# Mutating a nanobody against a bacterial anti-sigma factor antagonist

The target is a bacterial anti-sigma factor antagonist.

Target sequence: MEIDFRTEGATLVAIVRGRMDTVNTPAFEKAVTGAIEPETTVLAFDLSGLNYICSAGLRVFLSTGKTLKSRGGQLLLAESGGPVRKVFQISGFFTLFKHFDTLDAALAQA

Starting nanobody, numbered sequentially like the target: QVQLQESGGGLVQPGGSLRLSCAASGTIDPDSRLGWYRQAPGKERELVASILVGNYRLYAESVEGRFTISRDNVKNTLYLQMNSLKPEDTAMYYCRDYESDSWGQGTQVTVSS

Backbone model:
Amino acid sequence: MEIDFRTEGATLVAIVRGRMDTVNTPAFEKAVTGAIEPETTVLAFDLSGLNYICSAGLRVFLSTGKTLKSRGGQLLLAESGGPVRKVFQISGFFTLFKHFDTLDAALAQA
Amino acid sequence: QVQLQESGGGLVQPGGSLRLSCAASGTIDPDSRLGWYRQAPGKERELVASILVGNYRLYAESVEGRFTISRDNVKNTLYLQMNSLKPEDTAMYYCRDYESDSWGQGTQVTVSS
């Protein structure tokens, strides 16, 4: 799994590619946690390159979203597709997190 | 505990390239977060690029696609390759080891015609 992080002001963007599995999820959680600065209030995920997500990966999104909400911020999802989009739909993620068809639409909402 | 020394700064024309180096005098955890910051005159210090846990990379939006951060764990050295330099990249550049909260003394980058 590859992730590119970008930051501007209070907005953090994570561009994810590949498969999020039980092997790489611990490193993903640590990287996301470490990339969030005290001033970060928006975390937007570009999921266009994400082909698979395990249950541990879903829990990282949930815990990270809770952290941002506790500071008045939000976690945004963009460009999920295929099997991952179906997992998000079945898991109720779209009731918890706003989802956008494009990363640009997500960032304009912030 | 860890001492950091930046080098590789200088005067360069717009569109040019520089490679910054940050040498560490102590042992750095291969999984520690390392970063480059910069401070322009009259501005606050800002994050430029970072290597995160798991060797993931973070870039400020303003340098994305132009700068590349890398590390050499054998040499205990952090690098910043800076391409397509612009006048707004003019700043003092600092490296940081997050684990020890250590900073270097900085190296000046000046982009001017």

All structures and binding outcomes here were predicted by computer, and none has been measured.

## N55G

Mutating N55 to glycine in the nanobody's CDR2 made the modelled interaction much weaker, and the design found no reliable pose. N55 had no consistent contact with the target, so lost contacts cannot explain this. Glycine may have loosened the loop. The starting design remained the parent.

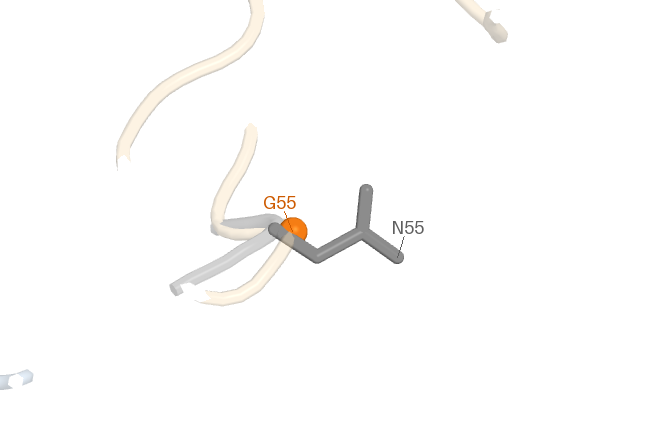
Close-up of N55G, with the old side chain in gray and the new residue in orange; target residues, blue in these close-ups, are too distant to appear. Each close-up shows one of several predicted models, with close polar atoms joined by dashes; the text follows the consensus of the predictions, so the two can differ.

## R33T, R57M and L58I

Combining R33T in CDR1 with R57M and L58I in CDR2 also weakened the modelled interaction sharply. In the parent, R33 formed a salt bridge with target E37 and a hydrogen bond to the G34 backbone. R57 paired backbone to backbone with target F5, while L58 rested on F5, T7 and A35. Threonine cannot make that salt bridge, but with no dependable pose and three changes at once, the cause stayed open.

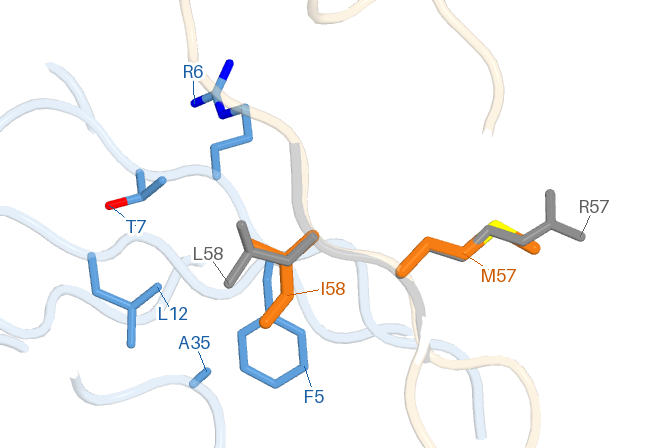
L58I and R57M, overlaid on the parent's pose, with target F5, R6, T7, L12 and A35.

## L52F

With L52F in CDR2, the modelled interaction became far weaker. The leucine sat between F5 on a target strand and A31 and A35 on a target helix. Phenylalanine is also hydrophobic, but its rigid ring may not suit that space, and no clear binding mode emerged.

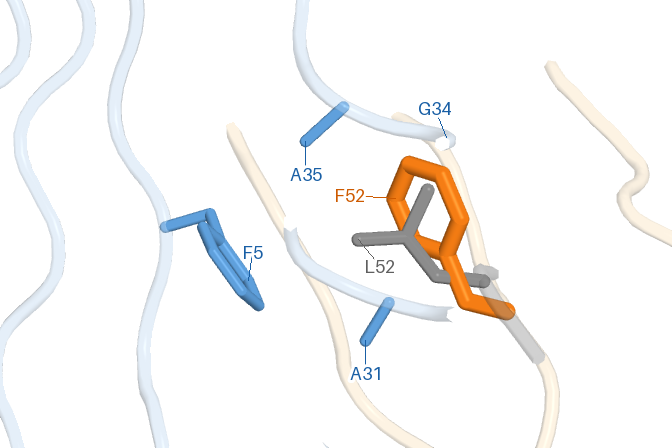
L52F, overlaid on the parent's pose, with target F5, A31, G34 and A35.

## Y56R

Y56R, also in CDR2, cost much of the modelled interaction. The tyrosine lay across target E2, I3, F5, A27 and A31, a mostly nonpolar patch spanning strand and helix. Arginine offers a flexible chain and a charge in place of a ring, probably a poor match for that surface. Its placement was uncertain.

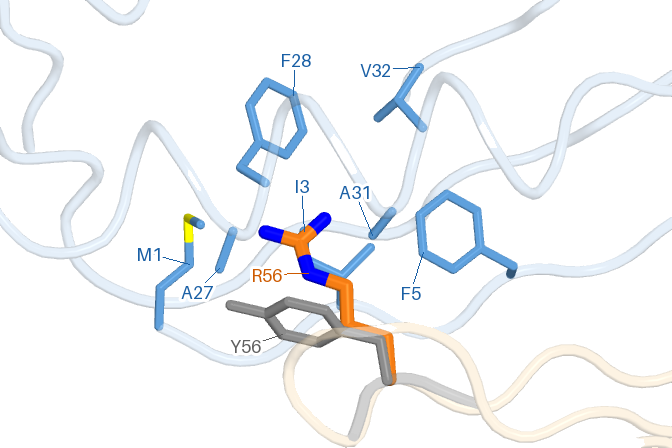
Y56R, overlaid on the parent's pose, with target residues including I3, F5, F28 and A31.

## Y56S

Serine at position 56 likewise gave a much weaker modelled interaction and no settled pose. It keeps a hydroxyl but is too short to cover the same patch, suggesting that tyrosine's ring was the useful part.

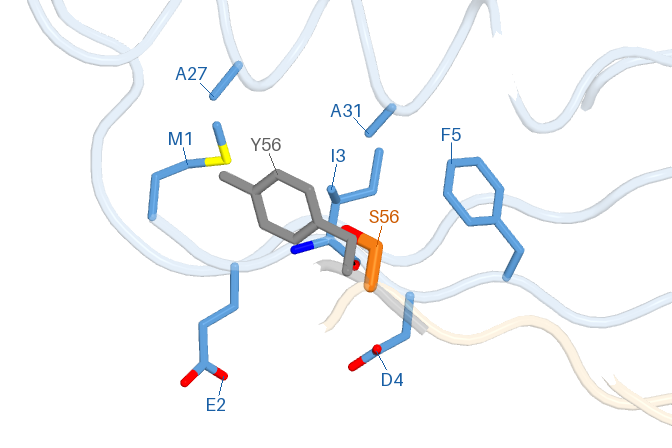
Y56S with target residues including I3, F5, A27 and A31.

## G54S, Y56D and Y59L

The CDR2 mutations G54S, Y56D and Y59L together left the modelled interaction far weaker, without a credible pose. G54 had only grazed target A27, and Y59 had made backbone hydrogen bonds with F5 and T7. Putting aspartate against the nonpolar patch is a plausible cause, given the other losses at position 56, though this design could not isolate it.

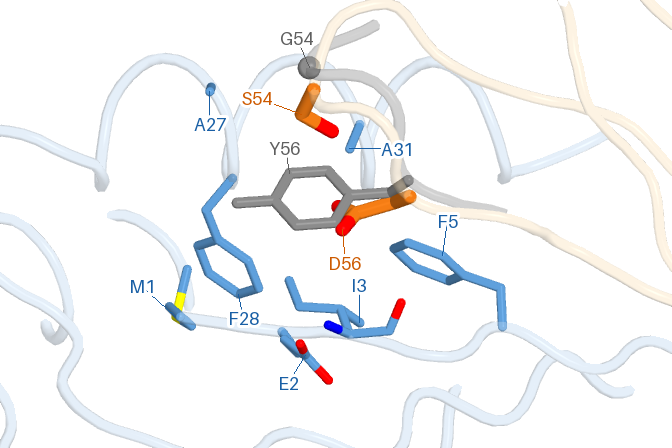
Y56D and G54S, overlaid on the parent's pose, with target residues including I3, F5, A27 and A31.

## Y56W

Y56W strengthened the modelled interaction. Tryptophan kept the packing against target I3, F5, A27 and A31, gave up E2, and reached M1 and F28. It also hydrogen bonded to the M1 backbone. The larger ring system seems to cover the nonpolar patch more fully while offering an NH to a backbone carbonyl at its rim. This design became the parent.

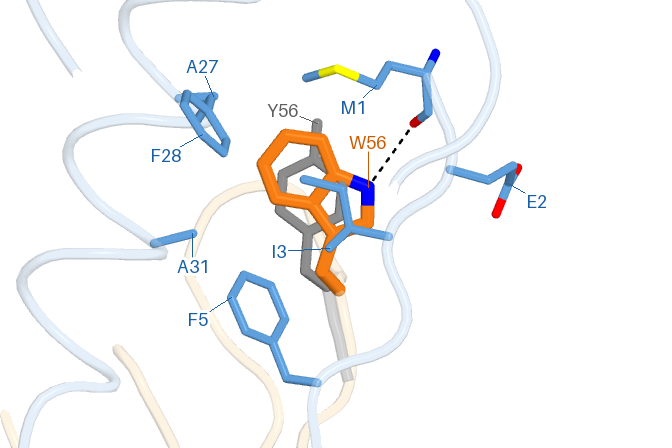
Y56W with target residues including M1, I3, F5, A27, F28 and A31.

## L52Y

On the new parent, L52Y made the modelled interaction much weaker. Nothing dependable replaced leucine's packing against target F5, A31 and A35. As with phenylalanine, a ring appeared to be the wrong shape here, and the hydroxyl offered no rescue.

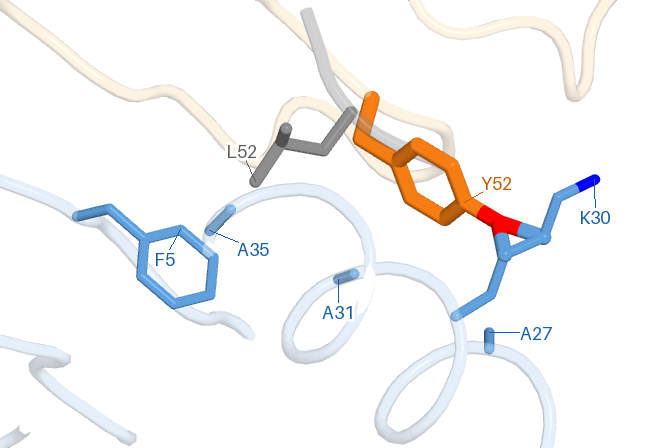
L52Y with target F5, A27, K30, A31 and A35.

## R57F

The modelled interaction fell steeply with R57F in CDR2, and the pose became uncertain. R57 had engaged target F5 through its backbone, which phenylalanine could in principle do too. The contacts therefore leave this loss unexplained.

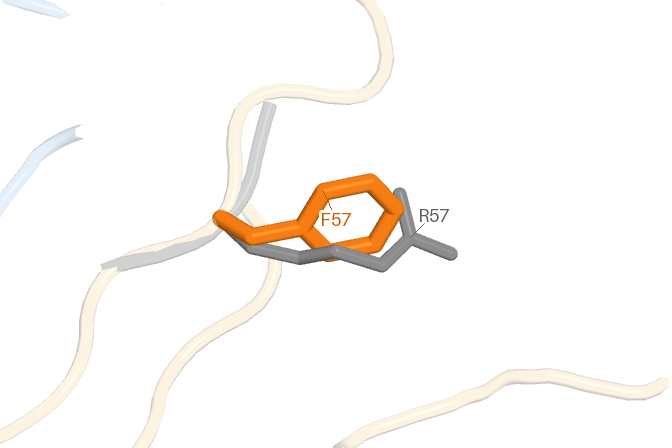
R57F, overlaid on the parent's pose, with no target residue near enough to draw.

## W56Y, R57V and L58A

Changing three CDR2 neighbours with W56Y, R57V and L58A weakened the modelled interaction greatly. The design undid the tryptophan that reached target M1 and F28, altered a residue paired with F5, and shortened the leucine covering F5, T7 and A35. Less nonpolar packing may have mattered, but no trustworthy pose emerged and the effects could not be separated.

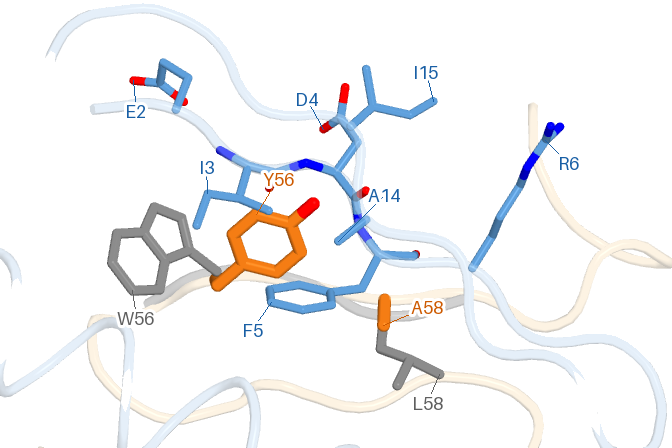
W56Y and L58A, overlaid on the parent's pose, with target residues including I3, D4, F5 and R6.

## Y98Q

Y98Q in CDR3 made the modelled interaction stronger. The tyrosine had no lasting target contact, and the glutamine only brushed G34 on the helix. Elsewhere, the nanobody's framework residue Y37 gained a hydrogen bond to target E37. The slimmer side chain may have let this edge of the interface settle, an indirect benefit. Q98 joined W56 in the parent.

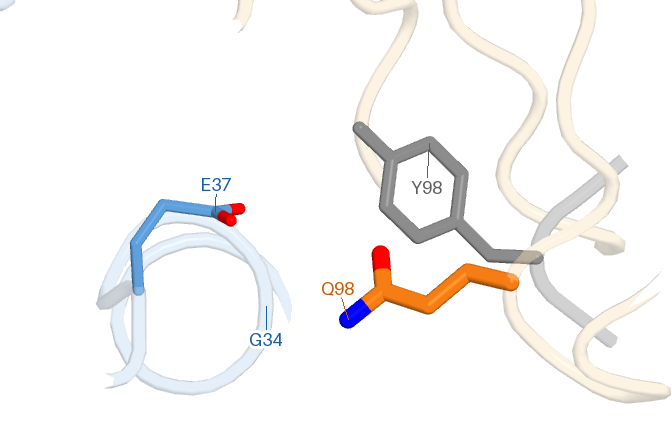
Y98Q with target G34 and E37.

## R33A

R33A in CDR1 produced a far weaker modelled interaction, with no reliable pose. In this parent, R33 no longer showed its salt bridge to target E37 and simply leaned on G34. Alanine would cover less of the helix, although that modest contact hardly explains so large a loss.

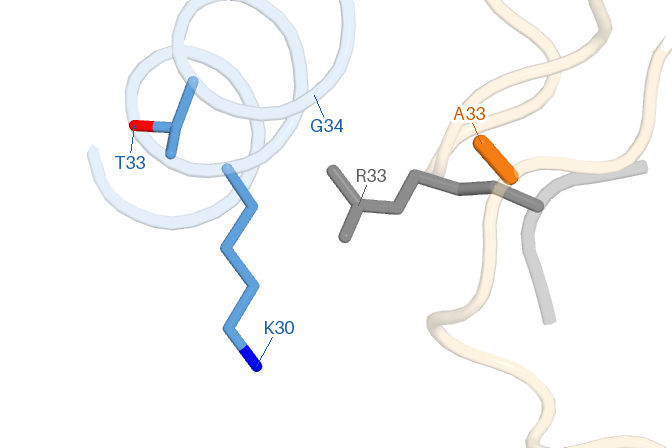
R33A, overlaid on the parent's pose, with target K30, T33 and G34.

## R33A, V53A and N55G

When R33A was combined with V53A and N55G in CDR2, the modelled interaction became much stronger. A33 only skimmed target G34, and G55, like the asparagine before it, made no consistent contact. At position 53, valine's packing on target A27 and K30 gave way to alanine's on K30 and A31. Nanobody Q98 now packed against G34 and hydrogen bonded to its backbone, while nanobody Y37 gained packing on target E37.

Smaller side chains may together have let the helix sit closer. R33A alone had been harmful on this same parent, as had N55G on the starting design, so their effects evidently depended on context. V53A was never tried alone, and the gain belongs to the combination. All three were carried forward.

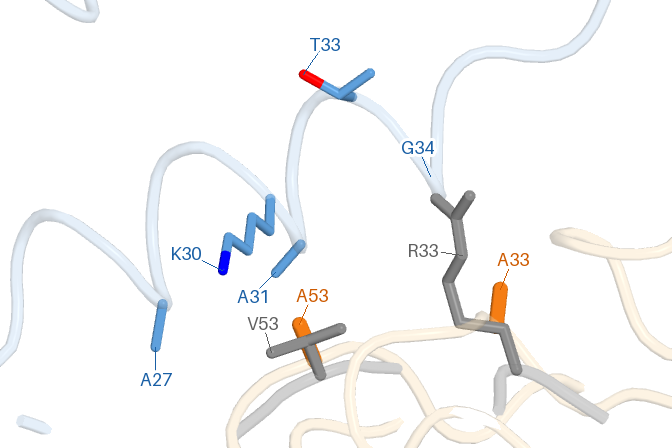
V53A and R33A with target A27, K30, A31, T33 and G34.

## R96Y

R96Y in CDR3 left the modelled interaction much weaker and the pose unresolved. R96 had only a glancing contact with target E37. Its positive charge may have complemented that glutamate, but the contact alone does not account for the drop.

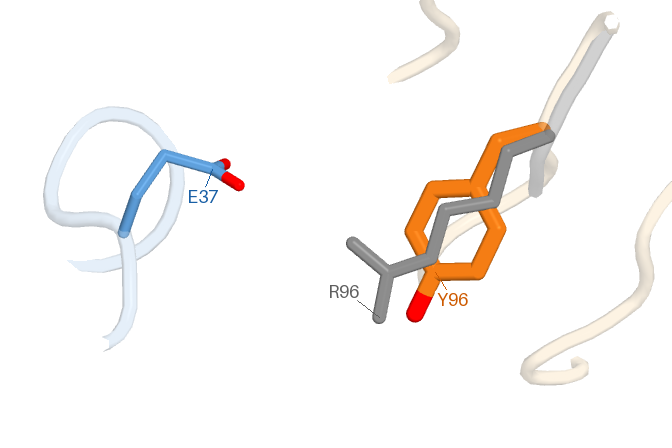
R96Y, overlaid on the parent's pose, with target E37.

## L58W

Tryptophan in place of CDR2's L58 sharply weakened the modelled interaction. The leucine nestled against target F5, R6, T7 and A35, right beside the paired backbones. The design had no convincing pose, perhaps because so large a ring would push those strands apart.

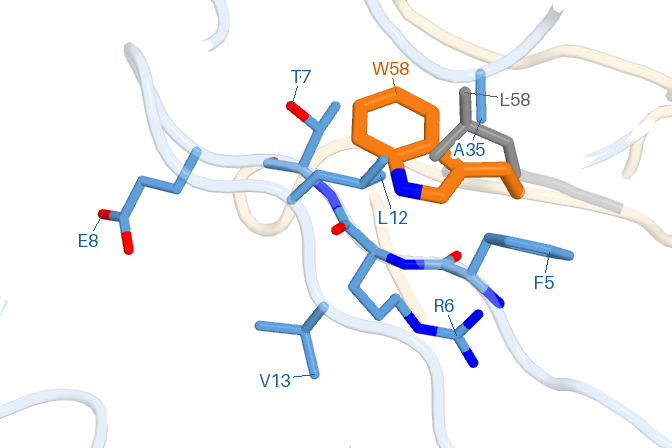
L58W, overlaid on the parent's pose, with target residues including F5, R6, T7, L12 and A35.

## Y59L

Y59L left the modelled interaction essentially unchanged. Leucine made the same backbone hydrogen bonds to target F5 and T7, suggesting that this CDR2 position contributes mainly through its main chain. With nothing gained, the parent kept its tyrosine.

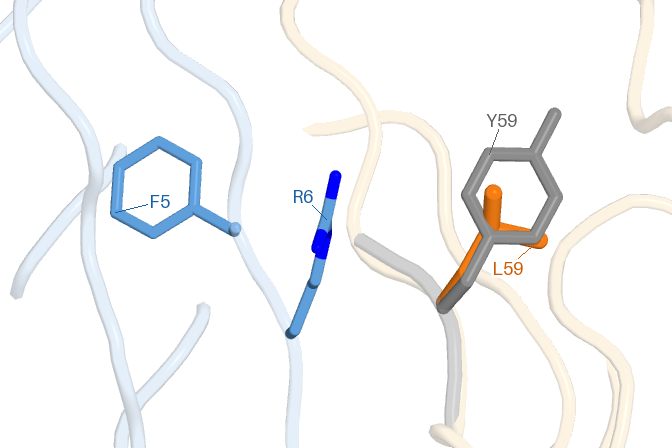
Y59L with target F5 and R6.

## L52F, A53V and W56Y

Together, L52F, A53V and W56Y gave a far weaker modelled interaction and no well-defined pose. They replaced the leucine against target F5, A31 and A35, restored bulk beside K30, and removed the tryptophan that bonded to M1. L52F and tyrosine at 56 had each been unfavorable in earlier comparisons, but their shares here are unknown.

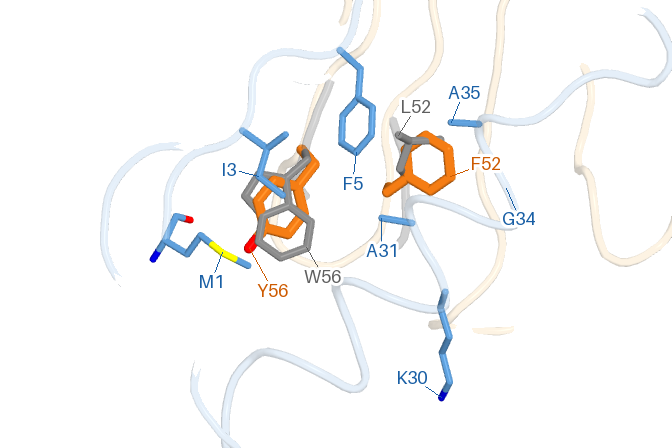
W56Y and L52F, overlaid on the parent's pose, with target residues including M1, I3, F5, A31 and A35.

## L52E

With L52E, the modelled interaction weakened drastically and the pose was unreliable. Glutamate would bring a charge against nonpolar target F5, A31 and A35, where shedding its surrounding water is probably costly.

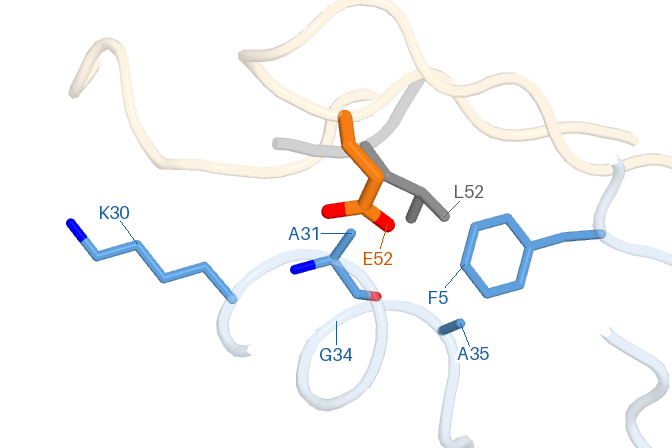
L52E, overlaid on the parent's pose, with target F5, K30, A31, G34 and A35.

## L52I

L52I also made the modelled interaction much weaker, leaving no clear pose. Isoleucine matches leucine in size and nonpolar character but branches nearer the backbone. The space against target F5, A31 and A35 therefore seems to select for shape as well as chemistry.

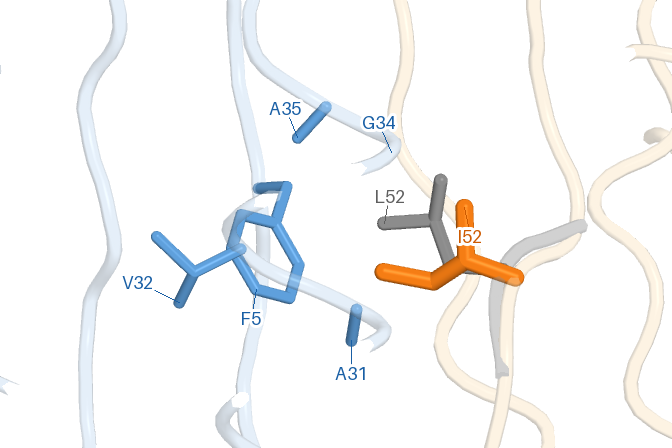
L52I, overlaid on the parent's pose, with target F5, A31, V32, G34 and A35.

## The resulting nanobody

The best design carried R33A, V53A, N55G, Y56W and Y98Q. Its modelled interaction was much stronger than the starting design's, and its interface was predicted with confidence.

Final sequence: QVQLQESGGGLVQPGGSLRLSCAASGTIDPDSALGWYRQAPGKERELVASILAGGWRLYAESVEGRFTISRDNVKNTLYLQMNSLKPEDTAMYYCRDQESDSWGQGTQVTVSS

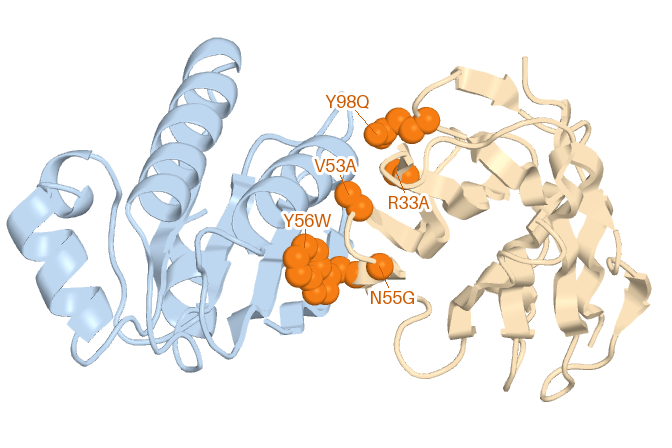
The whole final complex, with the target in pale blue, the nanobody in pale orange and side chains that differ from the start as orange spheres.

## What this target wants from a binder

The predictions favor a CDR2 that pairs with the target's strand and covers the nonpolar surface between that strand and the helix. Binder positions 57, 59 and 61 supply backbone hydrogen bonds to target F5 and T7. Position 59 accepted leucine, but a backbone contact did not guarantee tolerance: 57 fared best as arginine.

For packing, the models prefer tryptophan at binder position 56, spanning target M1, I3, F5, A27, F28 and A31, and leucine at both 52 and 58, against F5 and A35. They disfavor serine or arginine at 56, tryptophan at 58, and every replacement tried at 52, whether aromatic, charged or merely branched differently.

Along the helix, the predictions favor A33, A53 and G55 as a set, with no support for introducing A33 or G55 alone. Polar contacts finish the edge: binder Q98 bonds to the target G34 backbone, binder Y37 bonds to target E37, and binder D31 forms a salt bridge with target K30. They also favor keeping binder R96 near target E37, light as that contact is.